Scientist: A tryptophan stands out on the helical surface of this target, an ESAT-6-like protein from Actinomycetota. The binder is an 88-residue minibinder.

The target sequence is: MTHFTVDSEQVLAANSTIQATINRLQTEVDNLHTNLQGLQNSWQGVAATSFQELVGRWRITATTVQQQLGEVSIALAHAAKQYAEIEQANVRLFL

The starting design is: SNNSASDELKKSMKKMVKSFKDLAKPEVDLVKLLTKNPEIDKILDAKEKEFEKEMERLFDEGAPPEKFMEAHSKFAKEAVKIAKENVQ

In silico complex, binder last:
Amino acid sequence: MTHFTVDSEQVLAANSTIQATINRLQTEVDNLHTNLQGLQNSWQGVAATSFQELVGRWRITATTVQQQLGEVSIALAHAAKQYAEIEQANVRLFL
Amino acid sequence: SNNSASDELKKSMKKMVKSFKDLAKPEVDLVKLLTKNPEIDKILDAKEKEFEKEMERLFDEGAPPEKFMEAHSKFAKEAVKIAKENVQ
């Protein structure tokens, strides 16, 4: 009866949760950068170029995580839709 | 009739897990650069291995994406704490 009235709500909830996760990752990456930059600023002898190069690669990797979270959201929505279609076909088989 | 969408979700989750593991490496390297201490390097390497094991455990358990983020947040907080305690 109600087996698929919730799947659009489930997709919206999952998408909202993944979006919150992406936003949290961005905030945490910014906070981590600020904290580590502050420590680097107070340290003599650390090559500024090496630190900034690592930060650059790190931020690119963080962007990749955000992209993969987005791909998971798309795949989850696709899987939820396919389950709904399979359930409708099964209901029709039981007259 | 098939599980292609379920297989795509599993593949997408694997890529996400790999990306979280890849994210931890430069975080460790940044702290190592700041602390410049072989004993701290050992601690950071152990923490990275623990994080990687947690990622695999969460994947095997079918955990939702927010659990992987929570594990990374814990790891990142530990890394920052180590940096703060060991950079003069």

How do the two fit together?

Colleague: All the structures and binding outcomes here are computed, not measured. The binder's first helix runs along the target from Gln82 past Val72 and that tryptophan, Trp58, to Phe51. Its third helix follows the target from Thr17 to Leu39. Each variant is made from the current lead and compared with it.

Scientist: What do D22E and S73T do together?

Colleague: Their predicted effect is strongly negative. The binder's Asp22, in the first helix, only grazes the target's Thr61, while its Ser73, in the third, hydrogen-bonds to the target's Glu28. Threonine keeps the hydroxyl but adds a methyl that might crowd this bond. The variant cannot be placed reliably, however, so either substitution could be responsible.

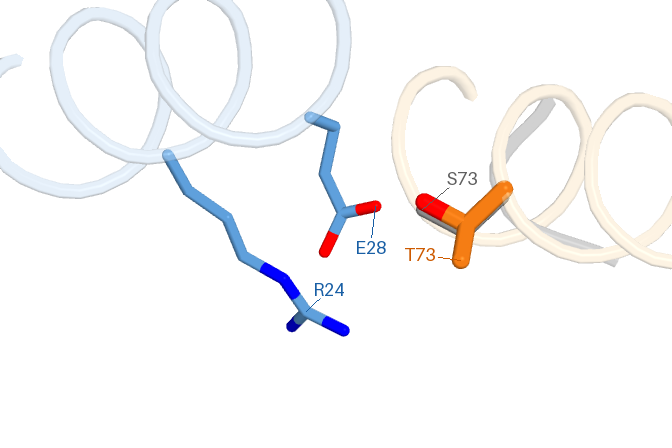
S73T is shown near Arg24 and Glu28, with the old side chain gray, the new one orange and the target's residues blue. In every panel, a dashed line is a polar contact in that particular model; only those that persist from model to model count as bonds in the text.

Scientist: And K36L with P65A?

Colleague: The pair is predicted to be advantageous and becomes the current lead. The binder's loop residue Lys36 hydrogen-bonds to the backbone of the target's Gly45, whereas leucine finds no lasting partner. In the binder's third helix, Pro65 rests on the target's Ile18, and alanine just brushes the target's Leu69. These reduced contacts don't explain the gain.

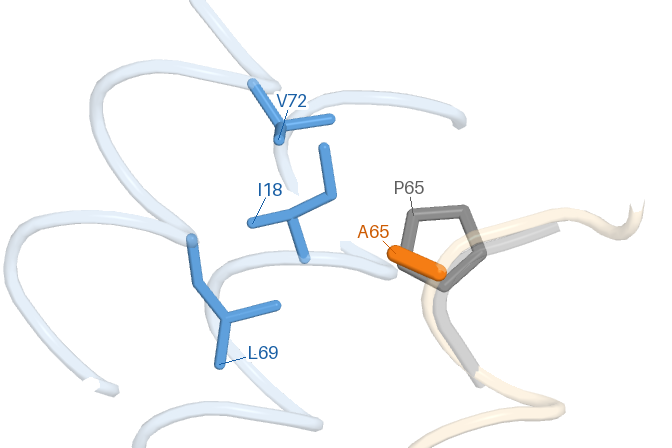
P65A is shown with the target's Ile18, Leu69 and Val72.

Scientist: What about A5R and L33A?

Colleague: They are predicted to destabilize the complex severely. Near opposite ends of the binder's first helix, Ala5 sits against the target's Ala79 and Gln82, and Leu33 against its Trp43, Ser50 and Phe51. No dependable arrangement emerges for the variant. A long, charged arginine may fit poorly, or alanine may leave the aromatic rings uncovered.

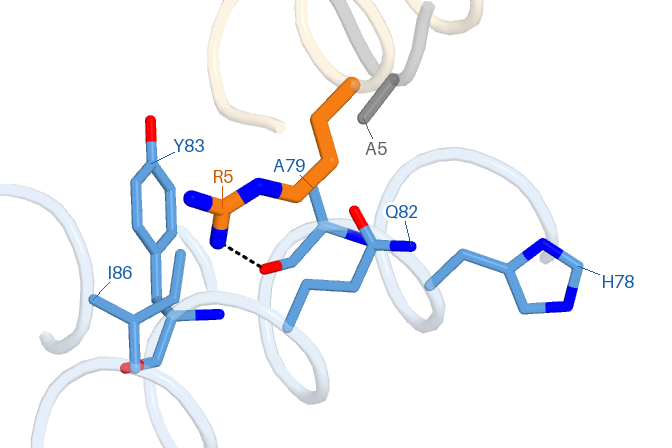
A5R is shown with the target's His78, Ala79, Gln82, Tyr83 and Ile86.

Scientist: How does A83I fare alongside K84L?

Colleague: The predicted effect is negative, and large. In the binder's third helix, Ala83 lightly touches the target's Leu36 and Leu39, and Lys84 lies against Leu39. Ile83 only skims Leu39, and Leu84 has no steady partner. The binder also shifts: its Leu30 and Leu34 both leave the target's Leu36, and Leu30 loses Trp58. Greasier side chains here seem to come at the expense of existing packing.

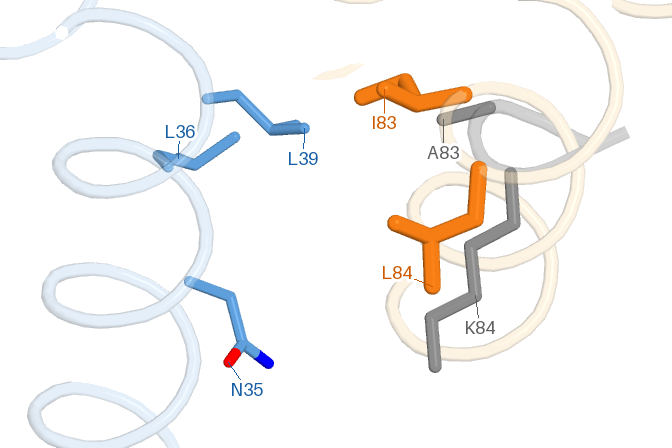
A83I and K84L are shown with the target's Asn35, Leu36 and Leu39.

Scientist: Take S12D with L34V.

Colleague: That combination is predicted to be highly damaging. In the binder's first helix, Ser12 lies on the target's Val72, and Leu34 nestles among its Leu36, Leu39, Gln40, Trp43 and Phe51. The variant's position is too uncertain to read new contacts. Aspartate may put a charge against a nonpolar surface, and valine may be too short for the pocket.

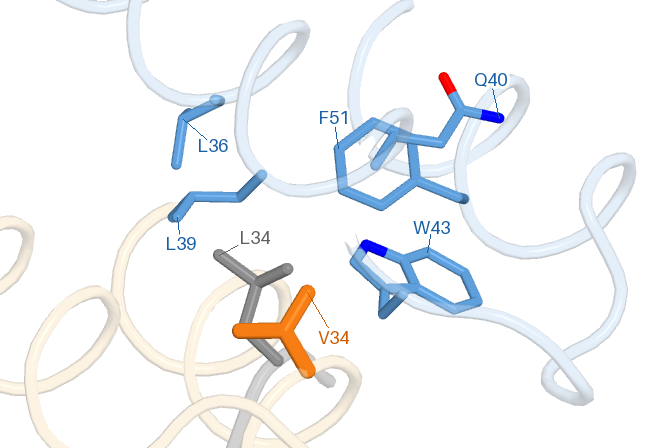
L34V is shown with the target's Leu36, Leu39, Gln40, Trp43 and Phe51.

Scientist: What happens with M69L?

Colleague: It is predicted to stabilize the complex, and it joins the current lead. Met69, in the binder's third helix, meets the target's Thr21, Arg24, Leu25 and Glu28. Leucine gives up Glu28 and keeps the rest. It is less flexible than methionine and favors helices, so it plausibly covers this patch with less loss of freedom.

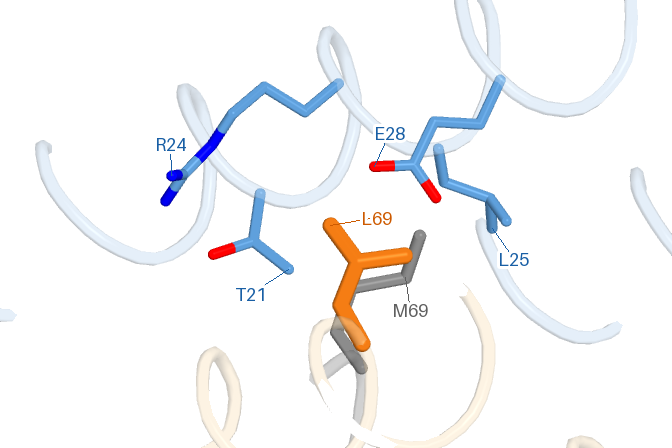
M69L is shown with the target's Thr21, Arg24, Leu25 and Glu28.

Scientist: What of S73R and V80I?

Colleague: Together they have a strongly negative predicted effect. The binder's Ser73 bonds to the target's Glu28, and Val80, further along the same helix, touches the target's Leu32. Arginine could in principle pair with glutamate, but no trustworthy complex is modelled. It may be too long for the gap, though a contribution from isoleucine can't be excluded.

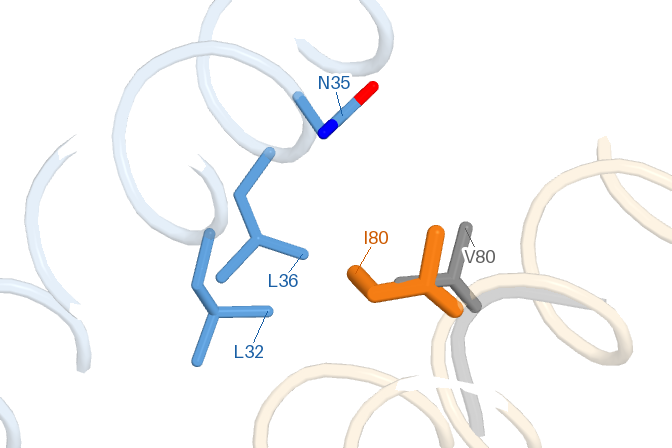
V80I is shown with the target's Leu32, Asn35 and Leu36.

Scientist: Suppose the substitutions are A5V and S73N.

Colleague: The complex is predicted to be greatly destabilized, with no clear placement of the binder. In the current lead, Ala5 contacts the target's Ala79 and Gln82, with a backbone hydrogen bond to the latter. Branched valine may disturb that fit, while asparagine may not reproduce serine's bond to the target's Glu28. The variant can't separate these possibilities.

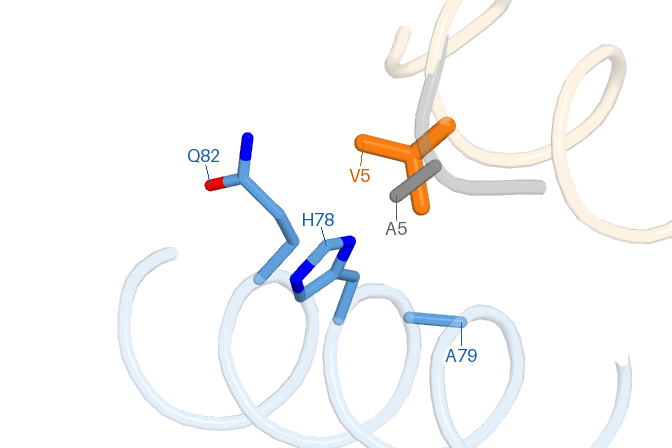
A5V is shown with the target's His78, Ala79 and Gln82.

Scientist: How about S6G with F20L?

Colleague: These first-helix substitutions are predicted to be very damaging. The binder's Ser6 grazes the target's Gln82, which glycine doesn't, while leucine keeps Phe20's contact with the target's Val65. Elsewhere, the binder's Leu23 gains Trp58 and its Leu34 gains Trp43, but its Met16 loses Val72 and its Ser19 loses Thr64 and Gln68. Glycine may loosen the helix, or the smaller leucine may change how it sits.

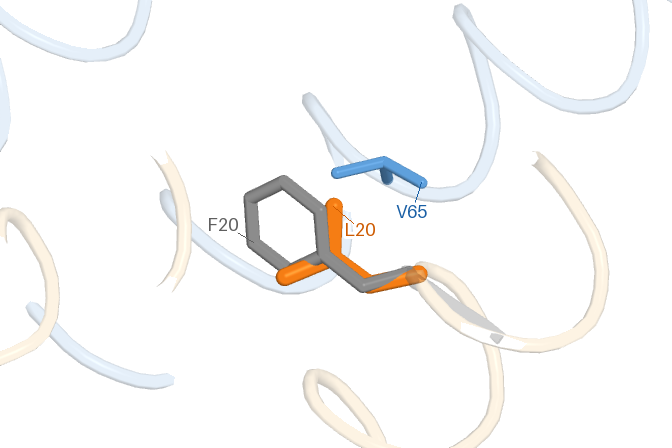
F20L is shown with the target's Val65.

Scientist: And L30N by itself?

Colleague: The predicted effect is sharply negative. Leu30, in the binder's first helix, fills a hydrophobic pocket made by the target's Leu36, Phe51, Leu54, Val55 and Trp58. With asparagine, the binder has no convincing position. The likely reason is that a polar amide would shed its water there and find little to hydrogen-bond with.

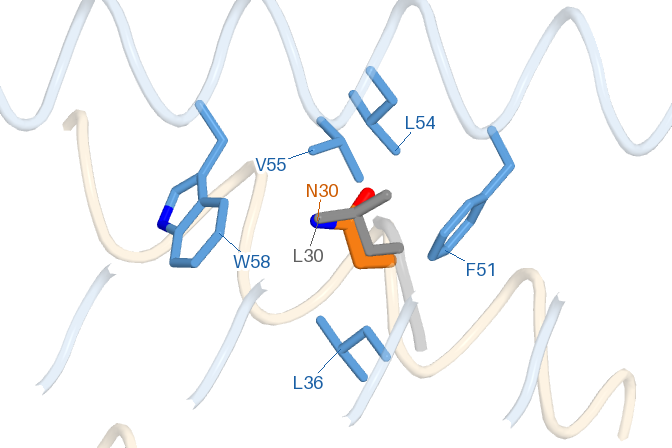
L30N is shown with the target's Leu36, Phe51, Leu54, Val55 and Trp58.

Scientist: What comes of E27L and A65F?

Colleague: Heavy damage is predicted, and the modelled arrangement becomes unreliable. The binder's Glu27, in the first helix, touches the target's Leu32 and Trp58 and hydrogen-bonds to the tryptophan, which a leucine side chain cannot do. Its Ala65 sits just within reach of the target's Ile18, Thr21 and Leu69, where a phenyl ring may not fit. Either could account for the result.

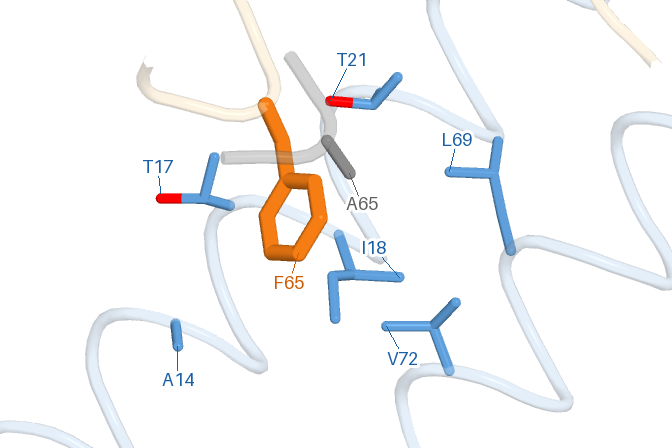
A65F is shown with the target's Ala14, Thr17, Ile18, Thr21, Leu69 and Val72.

Scientist: Consider L34I with A83I.

Colleague: This variant is predicted to destabilize the complex substantially. The binder's residue 34 trades the target's Leu36, Leu39, Gln40 and Phe51 for Trp43. Ile83 presses on Leu39 more fully than alanine does, but the binder's Lys84 loses that contact, and its Leu30 loses the target's Leu36 and Val55. Both variants containing A83I disturb Leu30, hinting that bulk at 83 pries this region apart.

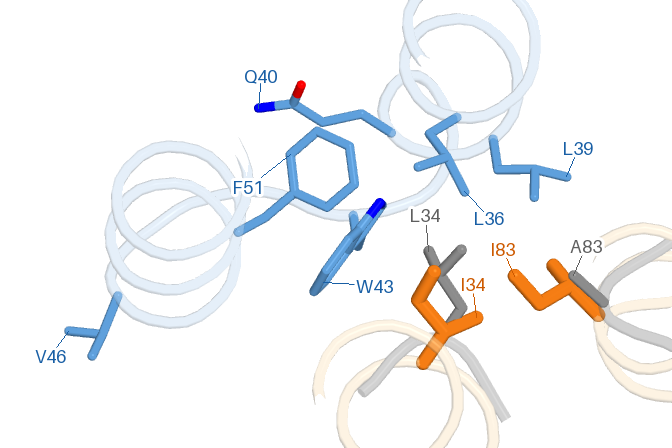
L34I and A83I are shown with the target's Leu36, Leu39, Gln40, Trp43, Val46 and Phe51.

Scientist: Where do M16L and V80L leave things?

Colleague: Their predicted effect is positive, and both enter the current lead. In the binder's first helix, Leu16 keeps methionine's contacts with the target's Leu69 and Val72 and adds Gln68. That glutamine also gains the binder's Lys15 and a backbone hydrogen bond with its Ser12, while losing its Ser19. In the third helix, Leu80 keeps the target's Leu32 and extends to Asn35. Closer packing at either site could explain the gain.

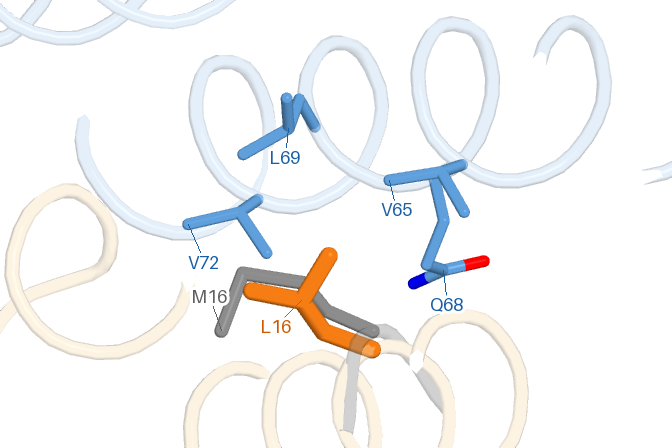
M16L is shown with the target's Val65, Gln68, Leu69 and Val72.

Scientist: What about P26Q plus T35V?

Colleague: They are predicted to be severely damaging. In the binder's first helix, Pro26 rests against the target's Trp58. The binder moves in this variant, and Gln26 instead touches the target's Thr17 and hydrogen-bonds to its Thr21. Position 35 has no stable contact either way. The Ser12 bond to the target's Gln68 disappears, the binder's Leu23 leaves Val65, and its Leu33 leaves Phe51. The new bond apparently doesn't compensate.

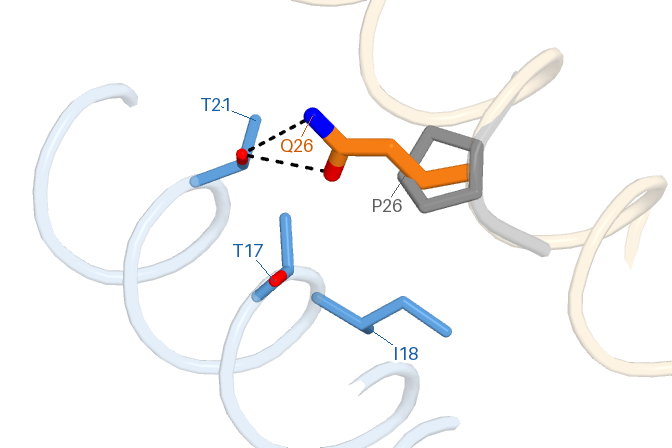
P26Q is shown near the target's Thr17, Ile18 and Thr21, with the old binder laid onto the new pose.

Scientist: And L34I alone?

Colleague: It is predicted to be tolerated, with essentially no change, so the current lead keeps leucine. Isoleucine retains the target's Leu39 and Phe51, exchanging its Gln40 and Trp43 for its Leu36. A hydrophobe of equal size seems to serve. That points toward A83I as the trouble in the earlier pairing, although the lead has changed since.

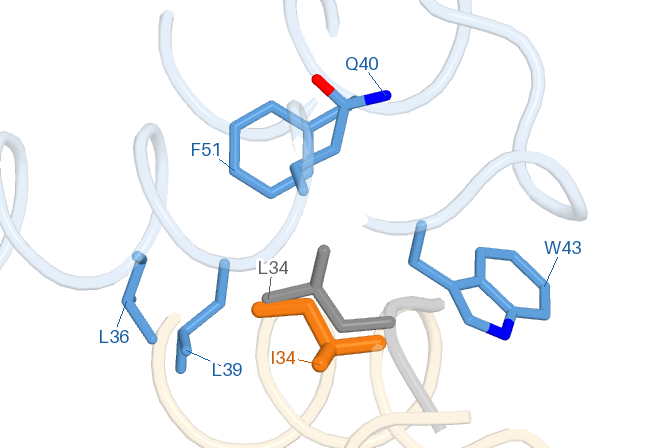
L34I is shown with the target's Leu36, Leu39, Gln40, Trp43 and Phe51.

Scientist: How do A5L and P26Q turn out?

Colleague: The predicted effect is negative, and neither is kept. Leu5 adds the target's His78 and Gln82 to alanine's contact with Ala79. Gln26 keeps Trp58, adds the target's Leu54 and Thr61, and hydrogen-bonds to Thr61. The binder's Ser19 gains a bond to Gln68, and its Leu23 reaches Trp58. Yet its Ser12 and Lys15 lose their hold on Gln68, and its Leu16 leaves Val72. The local gains may unseat the helix between them.

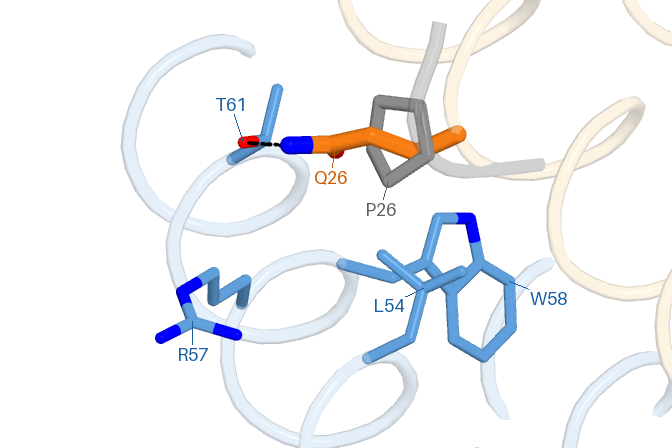
P26Q is shown with the target's Leu54, Arg57, Trp58 and Thr61.

Scientist: Which design is best overall?

Colleague: The one carrying M16L, K36L, P65A, M69L and V80L. Its modelled interface is confident, and its predicted binding is far better than the starting design's.

Its sequence is: SNNSASDELKKSMKKLVKSFKDLAKPEVDLVKLLTLNPEIDKILDAKEKEFEKEMERLFDEGAPAEKFLEAHSKFAKEALKIAKENVQ

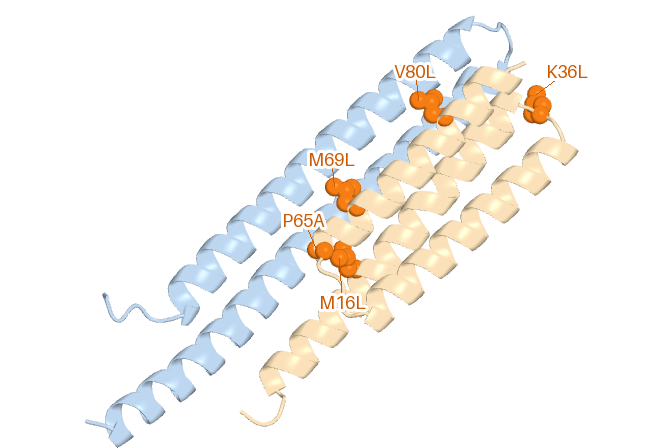
The final complex is shown with the target pale blue, the binder pale orange and side chains that differ from the start as orange spheres.

Scientist: So what does this target want from a binder?

Colleague: The predictions favor a long hydrophobic stripe with a few polar anchors. The clearest need is a nonpolar side chain like leucine at binder position 30, beside the target's Phe51 and Trp58. Leucine or isoleucine suits 34, and leucine is favored over methionine at 69. The binder's Leu9, Leu16, Phe20, Leu23 and Leu33 extend the stripe along its first helix, and Leu80 covers the target's Leu32. The binder's Ser12, Glu27 and Ser73 supply hydrogen bonds to the target's Gln68, Trp58 and Glu28.

The predictions argue against a polar amide at 30. More tentatively, because the evidence comes from paired substitutions, they discourage larger side chains at binder positions 5, 65, 73 and 83, smaller ones at 20, 33 and 34, a charge at 12, glutamine at 26 and leucine at 27. Added contacts appear worthwhile only when the helices stay seated along their length.